The target is a DUF4298 domain-containing protein from Actinomycetota.

Target sequence: MEKAEVSAEIIERVSQMEAALVRLNDAINTVEGALDTYEQMWGDYHALDKYYSGKAWWEDLEADNQGLLPEDLPRGVLSEDAVYDVLGDAEALRQRLQELAHSAQETPDNSPR

Starting binder sequence: NDDDLDEIYIYLLKIKRALRFKIRELQRRINDGDDDDADEYRRIITILEAIVYIINILIAIVESQ

Folding the sequences together gives this model.
């Protein structure tokens, strides 16, 4: 049998599956990195939640209203909407991840034995 | 005067934030799986969000003065 005829089909199939393997590995690594970021972000969530819920936020807002902050200081955190929205977005993301995990549990088990 | 408007602005913002704290608490109760009361909590949230919308209009009026 001629190896060249079989090799062309096998080479194309192997090449396509190798590309799929590389894409799948890259996707998995991207998701793992995103999950690490997700775990780390809850420190910032709790810091912002404590700030937003306490007296410090009001004191800093008053200082800004009195012109005591440098004009070029980024102060988006003194927007009530900005903090409320990002805290809400974090909670919605948590819920979405929980729903995704629940959906995966309902997938039929096709694992070969 | 301007001092009175600043006081009204801050008061409106305090109310808005208090309402939003309650909305967040009710959302957490829904998310934690209190299914018996979830529809009631969603209805309350809708009402609170409507009040926040009205407060935002009042804030915009105060800011336009």
């Amino acid at each position: 049998m001629e190896k060249a005829e079989v090799s062309a089909e096998i080479i194309e199939r192997v090449s396509q599956m190798e590309a799929a393997l590389v894409r799948l590995n890259d996707a998995i690594n991207t998701v793992e990195g995103a999950l690490d970021t997700y775990e780390q972000m809850w420190g910032d969530y709790h810091a912002l939640d404590k700030y937003y819920s306490g007296k410090a936020w009001w004191e800093d807002l008053e200082a800004d209203n009195q012109g005591l902050l440098p004009e070029d200081l980024p102060r988006g955190v003194l927007s009530e909407d900005a903090v409320y929205d990002v805290l809400g977005d974090a909670e919605a993301l948590r819920q979405r991840l929980q729903e995704l995990a629940h959906s995966a549990q309902e997938t039929p088990d096709n694992s070969p034995r | 005067n301007d001092d009175d408007l600043d006081e009204i602005y801050i008061y409106l913002l305090k109310i808005k934030r208090a309402l939003r704290f309650k909305i967040r608490e009710l959302q957490r109760r829904i998310n934690d799986g209190d299914d018996d009361d979830a529809d009631e909590y969603r209805r309350i949230i809708t009402i609170l969000e409507a009040i926040v919308y009205i407060i935002n209009i009042l804030i915009a009026i105060v800011e336009s003065q």

Nothing here comes from a binding measurement; every structure and every effect is a prediction.

## Positions 16, 17 and 21

What do p.Lys16Arg, p.Arg17His and p.Phe21Glu do to the binder's predicted affinity for the target? They lower it sharply, and no reliable pose remains. In the starting binder, our first reference, all three positions lie on helix 1. Lys16 forms salt bridges with target Glu80 and Asp81, Arg17 hydrogen-bonds to the backbone of target Tyr52, and Phe21 rests on target Tyr52 and Ser53. Replacing that ring with a carboxylate beside an acidic surface could be costly, but the three effects cannot be separated.

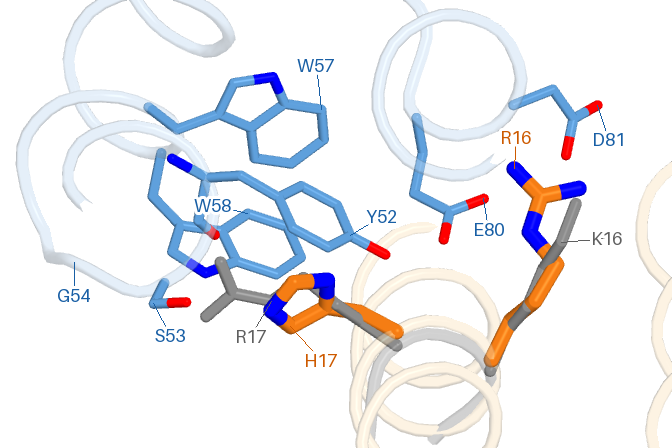
Binder p.Arg17His and p.Lys16Arg, overlaid on the reference pose near target Tyr52, Trp58, Glu80 and Asp81, with old side chains gray, new ones orange and target residues blue. Only one of the repeated predictions is pictured each time, with dashes for its possible hydrogen bonds; some don't hold up in repeat predictions, and the text doesn't count them.

## Position 17

What does p.Arg17Trp do to the strength of the modelled complex? It weakens it greatly. Besides making its hydrogen bond, Arg17 lies against target Tyr52 and Trp58, whereas the variant finds no dependable pose. A broad, rigid indole probably cannot fit where a slender, flexible chain does.

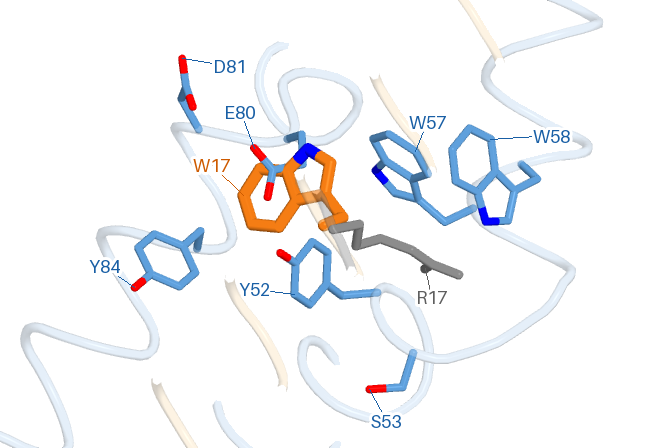
Binder p.Arg17Trp, overlaid on the reference pose near target Tyr52, Trp57 and Trp58.

## Positions 38 and 50

Do we keep or toss p.Ala38Glu with p.Ala50Ile, binding-wise? Keep; predicted binding improves, and this becomes the reference. Both positions are on helix 2, and neither holds a target contact before or after. Binder Arg17, however, gains packing against target Trp57 and a salt bridge to target Glu80. The effect may be indirect, and the contacts do not reveal which mutation matters.

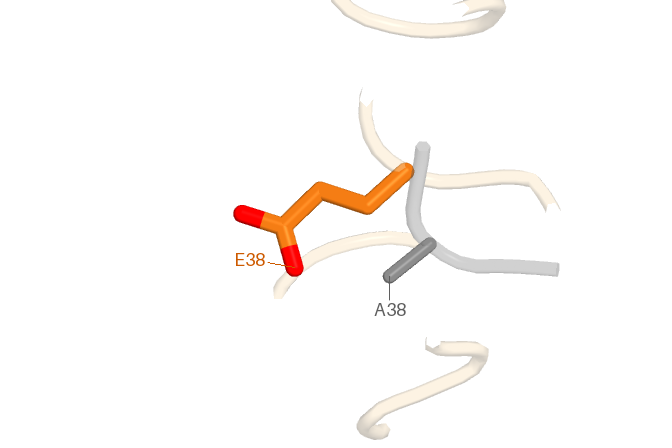
Binder p.Ala38Glu, with no target residue near enough to draw.

## Positions 10, 21 and 24

Is the variant with p.Ile10Val, p.Phe21Leu and p.Arg24Gln a weaker or stronger partner for the target? Much weaker, the prediction suggests, with no trustworthy pose. In the reference, Ile10 only grazes target Leu61 and Asn65, but Arg24 hydrogen-bonds to target Tyr45, pairs with Asp49 and lies against Tyr84. Neutral glutamine cannot form that salt bridge, and leucine lacks the flat face that Phe21 offers target Tyr52. Either loss could contribute.

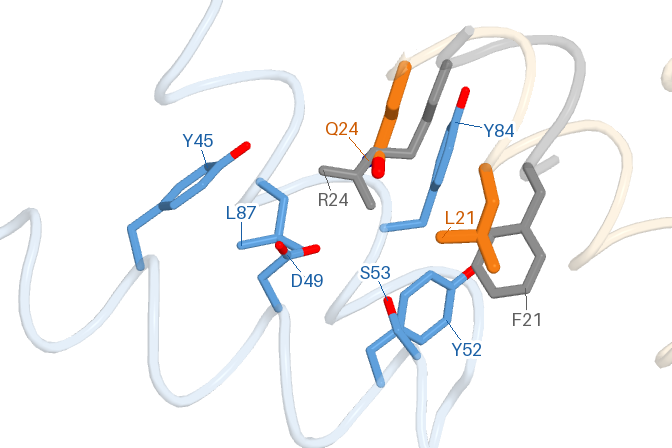
Binder p.Arg24Gln and p.Phe21Leu near target Tyr45, Asp49, Tyr52 and Tyr84.

## Positions 9 and 20

Would p.Tyr9Glu with p.Arg20Pro make a stronger or a weaker candidate for binding? Far weaker, by prediction, and its placement is uncertain. Tyr9 has no lasting target contact, while Arg20 forms salt bridges with target Glu80 and Asp81 and leans on Tyr84. Proline removes the charge and tends to kink a helix, a plausible hazard within helix 1, though it is not tested alone.

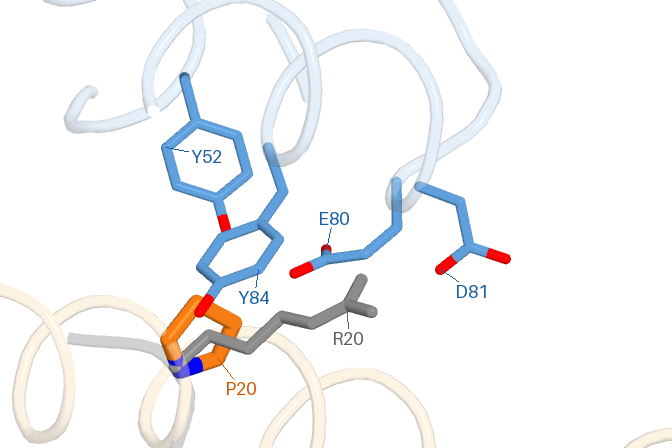
Binder p.Arg20Pro, overlaid on the reference pose near target Glu80, Asp81 and Tyr84.

## Positions 20 and 23

What do p.Arg20Leu and p.Ile23Met do to predicted affinity? They lower it steeply, leaving no credible pose. Ile23 only brushes target Tyr84. Leucine suits a helix, but unlike Arg20 it offers no hydrogen bond to the target's carboxylates, which hints that position 20 needs a polar group.

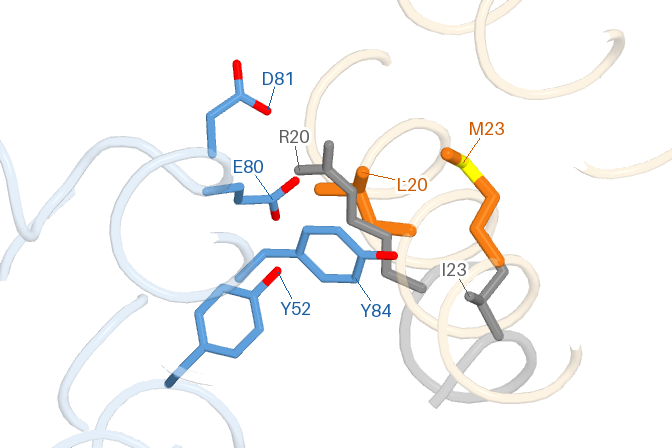
Binder p.Arg20Leu and p.Ile23Met near target Glu80, Asp81 and Tyr84.

## Positions 20 and 24

What do p.Arg20Trp and p.Arg24Val do to the strength of the complex? They are predicted to weaken it severely, and the binder has no settled position. Both arginines flank target Tyr84 while reaching acidic partners: target Glu80 and Asp81 for Arg20, and Asp49 for Arg24. Bulky tryptophan and short valine seem poor substitutes for this mix of reach and charge.

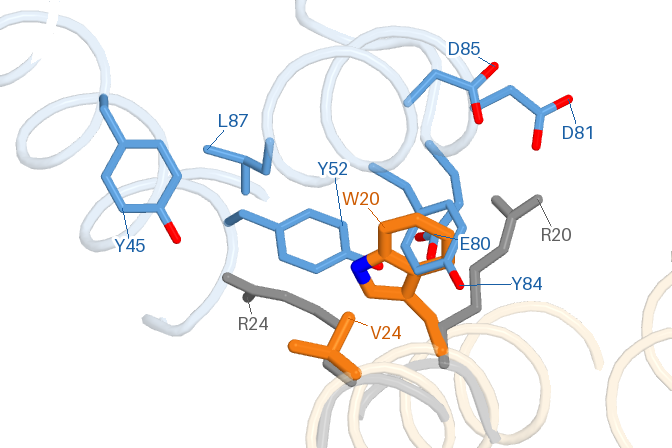
Binder p.Arg20Trp and p.Arg24Val, overlaid on the reference pose near target Tyr45, Glu80 and Tyr84.

## Position 17 again

Keep or toss p.Arg17Met, as far as binding goes? Keep; computed binding improves, giving a new reference. Met17 gives up the hydrogen bond to target Tyr52 and the salt bridge to Glu80, yet packs against target Tyr52, Trp57, Trp58 and Glu80. Nearby, binder Ile10 now reaches target Trp58, and binder Leu13 adds target Trp57 and Glu80. With tryptophan's result in mind, we can infer that this aromatic site prefers a slim, flexible, nonpolar chain.

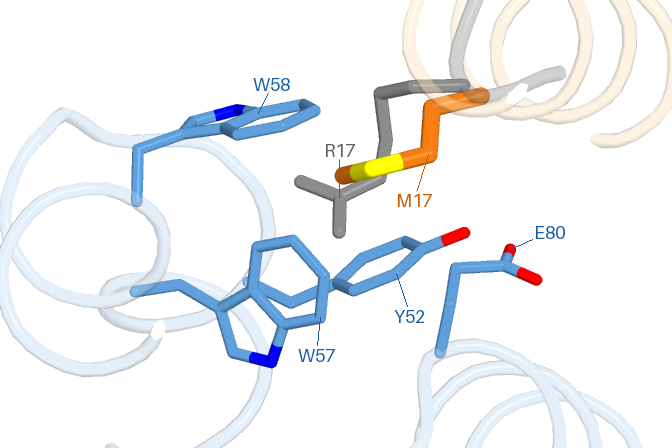
Binder p.Arg17Met among target Tyr52, Trp57, Trp58 and Glu80.

## Positions 13 and 23

Is the variant with p.Leu13Asn and p.Ile23Arg a weaker or stronger partner? Far weaker, it appears from the model, which cannot place it reliably. Leu13 nestles against target Trp57, Trp58 and Glu80, and polar asparagine would presumably cover those rings poorly. Ile23 makes only glancing contact with target Tyr84, but the arginine replacing it may share the blame.

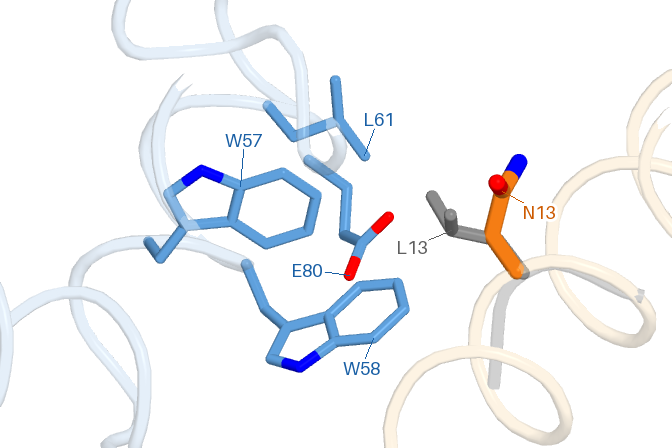
Binder p.Leu13Asn, overlaid on the reference pose near target Trp57, Trp58 and Glu80.

## Positions 6, 7, 14 and 41

Would p.Asp6Lys, p.Glu7Lys, p.Lys14Glu and p.Tyr41Asp make a stronger or a weaker candidate? Neither; predicted binding seems equivalent, so the reference stays. Lys6 just reaches target Asn65, and positions 7 and 41 remain out of steady contact. Glu14 lies against target Trp58 as Lys14 does, suggesting that this contact depends on the side chain's carbons more than its charge.

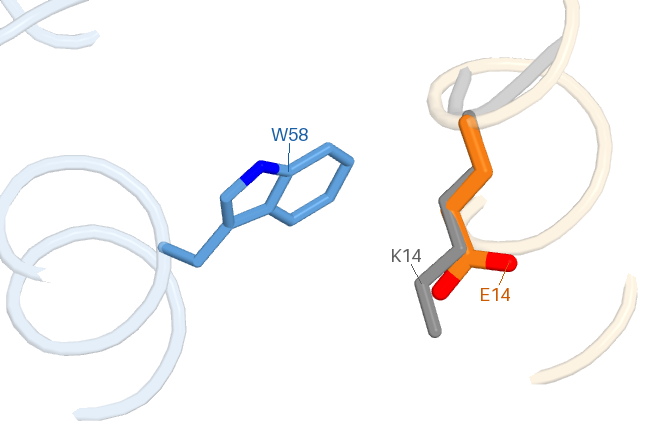
Binder p.Lys14Glu beside target Trp58.

## Positions 13, 20 and 24

What do p.Leu13Trp, p.Arg20Tyr and p.Arg24His do to predicted affinity? They cut it drastically, and no convincing pose emerges. Tryptophan may crowd target Trp57 and Trp58, where Leu13 fits. Tyrosine and mostly neutral histidine also remove the charges that pair with target Glu80, Asp81 and Asp49. Any of these could be responsible.

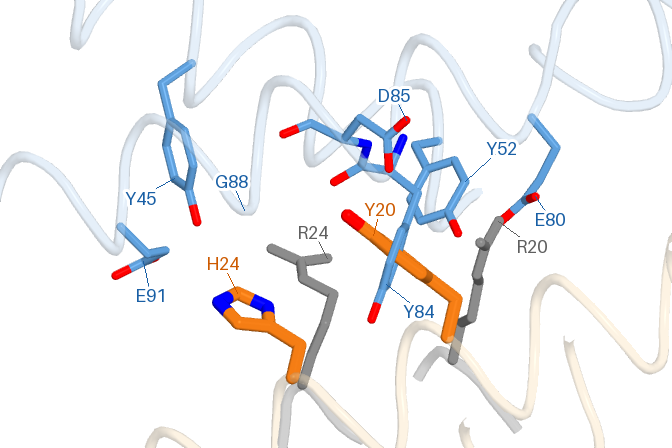
Binder p.Arg20Tyr and p.Arg24His, overlaid on the reference pose near target Tyr45, Glu80 and Tyr84.

## Positions 16, 17, 23 and 31

What do p.Lys16Glu, p.Met17Leu, p.Ile23Val and p.Asn31Tyr do to the modelled complex? They weaken it greatly, leaving its arrangement uncertain. Glutamate at 16 would face target Glu80 and Asp81, likely turning attraction into repulsion. Branched leucine may fit the aromatic site less well than Met17. Ile23's light touch on target Tyr84 and Asn31's packing on target Gln95 are also at stake, so no single cause stands out.

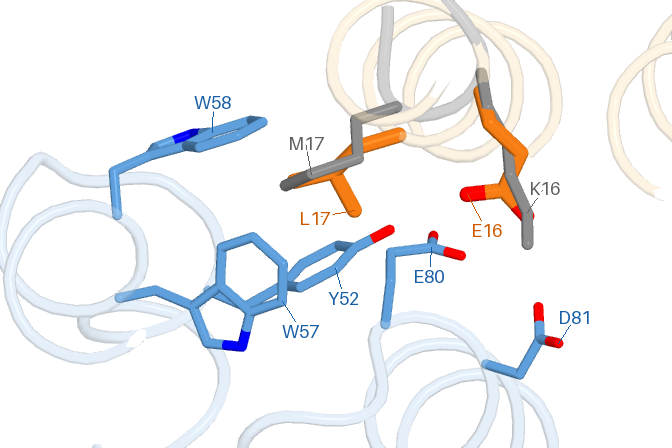
Binder p.Met17Leu and p.Lys16Glu, overlaid on the reference pose near target Trp57, Trp58, Glu80 and Asp81.

## Positions 10, 14, 21 and 23

Do we keep or toss p.Ile10Val, p.Lys14Arg, p.Phe21Tyr and p.Ile23Asn? Toss; predicted binding worsens dramatically, without a dependable pose. Ile10 and Lys14 both contact target Trp58, and their replacements are conservative. Tyrosine adds a hydroxyl where Phe21 meets target Tyr52 and Ser53, and asparagine at 23, near target Tyr84, might destabilize helix 1. The old contacts cannot decide among these.

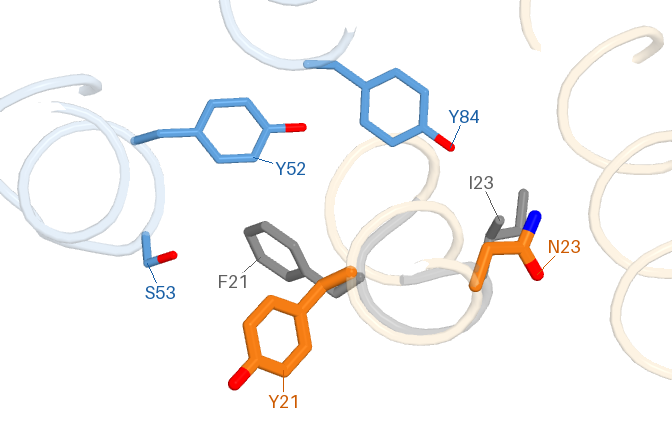
Binder p.Phe21Tyr and p.Ile23Asn near target Tyr52, Ser53 and Tyr84.

## Positions 6, 40 and 41

Is the variant with p.Asp6Tyr, p.Glu40Arg and p.Tyr41Asp a weaker or stronger partner? Stronger, the prediction indicates, and it becomes the reference. Asp6 has no steady partner, whereas Tyr6 hydrogen-bonds to target Glu62 and Asn65 and packs against the latter. Positions 40 and 41, on helix 2, make no lasting target contact, and binder Arg24 loses its packing on target Leu87. Extending the interface along helix 1 is a plausible explanation, but the gain belongs to the trio.

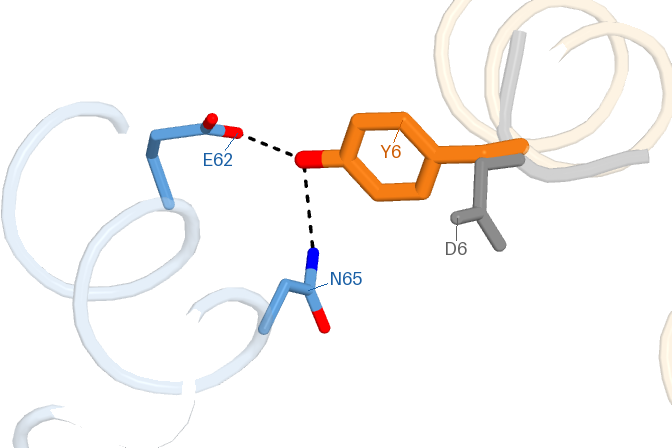
Binder p.Asp6Tyr beside target Glu62 and Asn65.

## Position 56

Would p.Asn56Ser make a stronger or a weaker candidate? Neither; it seems equivalent in the prediction, and the reference is unchanged. Asn56, on helix 2, skims target Asp81, while the shorter serine has no steady contact. Binder Lys16 also stops packing against target Glu80. Neither contact appears to matter much.

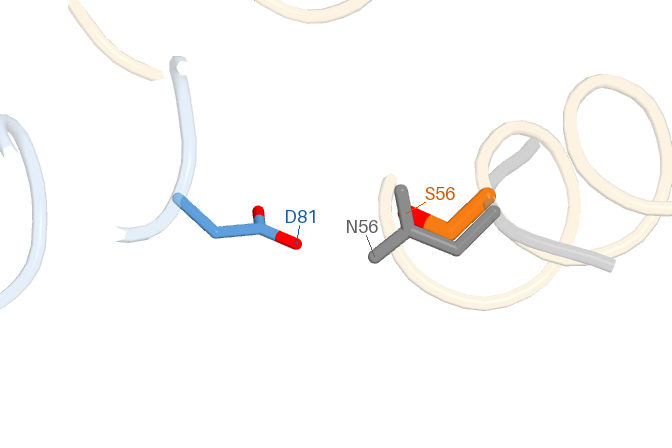
Binder p.Asn56Ser near target Asp81.

## Positions 6, 13, 16 and 20

What do p.Tyr6His, p.Leu13Val, p.Lys16Leu and p.Arg20Ser do to predicted affinity? They lower it markedly, and the pose becomes unreliable. Both positive charges facing target Glu80 and Asp81 disappear, and serine is probably too short to compensate. Valine offers target Trp57 and Trp58 less surface, and histidine may not reach Tyr6's partners, target Glu62 and Asn65. The losses may well add up.

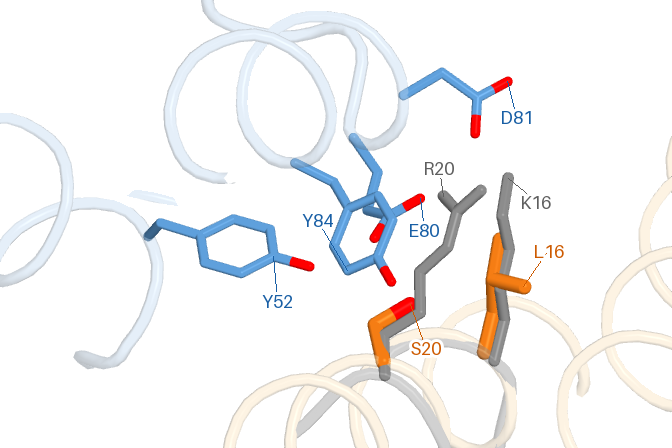
Binder p.Arg20Ser and p.Lys16Leu, overlaid on the reference pose near target Glu80, Asp81 and Tyr84.

## Positions 6, 8, 13 and 17

What do p.Tyr6Phe, p.Ile8Leu, p.Leu13Ile and p.Met17Arg do to the strength of the modelled complex? They weaken it greatly. Phe6 still touches target Asn65 but, lacking a hydroxyl, loses the hydrogen bonds. Position 8 stays clear of the target. Ile13 keeps target Trp57 while losing Trp58 and Glu80. Arg17 recovers its bond to the target Tyr52 backbone but loses Trp57 and Glu80. Thinner packing and the missing hydroxyl probably outweigh that recovered bond.

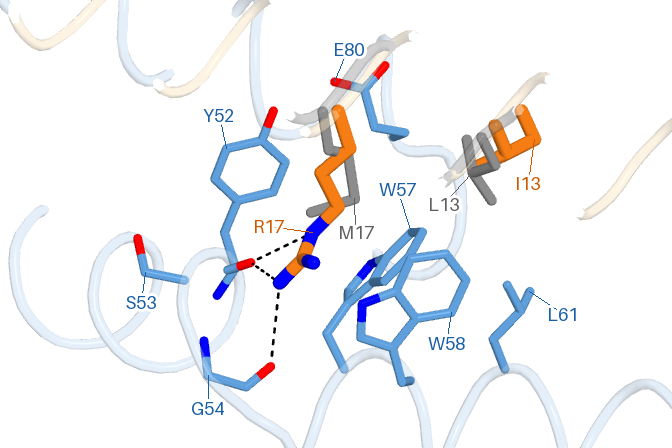
Binder p.Met17Arg and p.Leu13Ile near target Tyr52, Trp57, Trp58 and Glu80.

## Positions 2, 10, 14 and 25

Keep or toss p.Asp2Asn, p.Ile10Val, p.Lys14Ala and p.Glu25Asp, binding-wise? Either; predicted binding is essentially unaffected, and we stay with the reference. Val10 and Ala14 still meet target Trp58, positions 2 and 25 have no steady contact, and binder Arg24 regains target Leu87. Smaller side chains seem sufficient at 10 and 14, which makes p.Ile10Val an unlikely cause of the earlier losses.

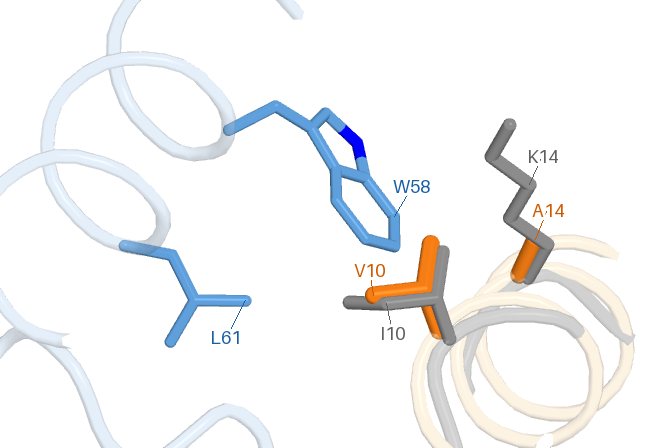
Binder p.Ile10Val and p.Lys14Ala near target Trp58 and Leu61.

## Positions 4, 20, 39 and 56

Is the variant with p.Asp4Glu, p.Arg20His, p.Asp39Glu and p.Asn56Ser a weaker or stronger partner? Stronger, it appears from the prediction, and it takes over as the reference. His20 trades arginine's salt bridges for a hydrogen bond to target Glu80, still packing against target Glu80 and Tyr84. Binder Lys16 lets go of target Glu80 but keeps Asp81. Positions 4, 39 and 56 have no steady target contact. No mutation can be credited alone, but a salt bridge at 20 evidently is not required; a compact ring that hydrogen-bonds seems to serve.

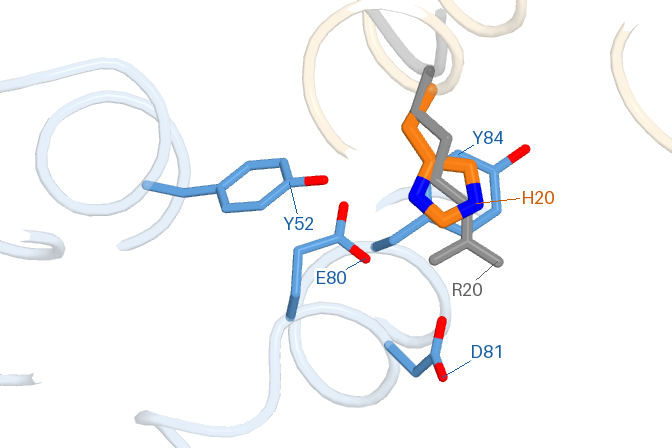
Binder p.Arg20His near target Glu80, Asp81 and Tyr84.

## What the target wants

That last variant is the best overall, with a confidently modelled interface and far better predicted binding than the start. It carries p.Asp4Glu, p.Asp6Tyr, p.Arg17Met, p.Arg20His, p.Ala38Glu, p.Asp39Glu, p.Glu40Arg, p.Tyr41Asp, p.Ala50Ile and p.Asn56Ser.

Final binder sequence: NDDELYEIYIYLLKIKMALHFKIRELQRRINDGDDDDEERDRRIITILEIIVYIISILIAIVESQ

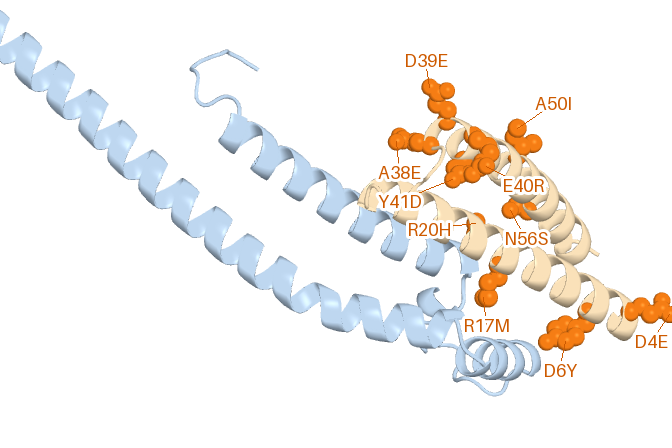
The final complex, with the target pale blue, the binder pale orange and side chains that differ from the start as orange spheres.

The predictions favor an interface carried by binder helix 1. At its center, Leu13 and slender Met17 supply nonpolar packing against target Trp57 and Trp58, while Phe21 covers target Tyr52 and Ser53. Positions 10 and 14 also touch target Trp58 but tolerate smaller side chains.

Around that center, the predictions favor polar groups with the right reach: Tyr6 for target Glu62 and Asn65, positive Lys16 for target Asp81, hydrogen-bonding His20 for target Glu80, and long, positive Arg24 for target Tyr45 and Asp49. Binder Asn31 adds a contact with target Gln95.

They argue most directly against tryptophan at binder position 17. With less certainty, since these mutations come in groups, they also disfavor replacing Leu13, Phe21 or Arg24, putting an acid at 16, and placing proline, leucine, serine or a large aromatic at 20.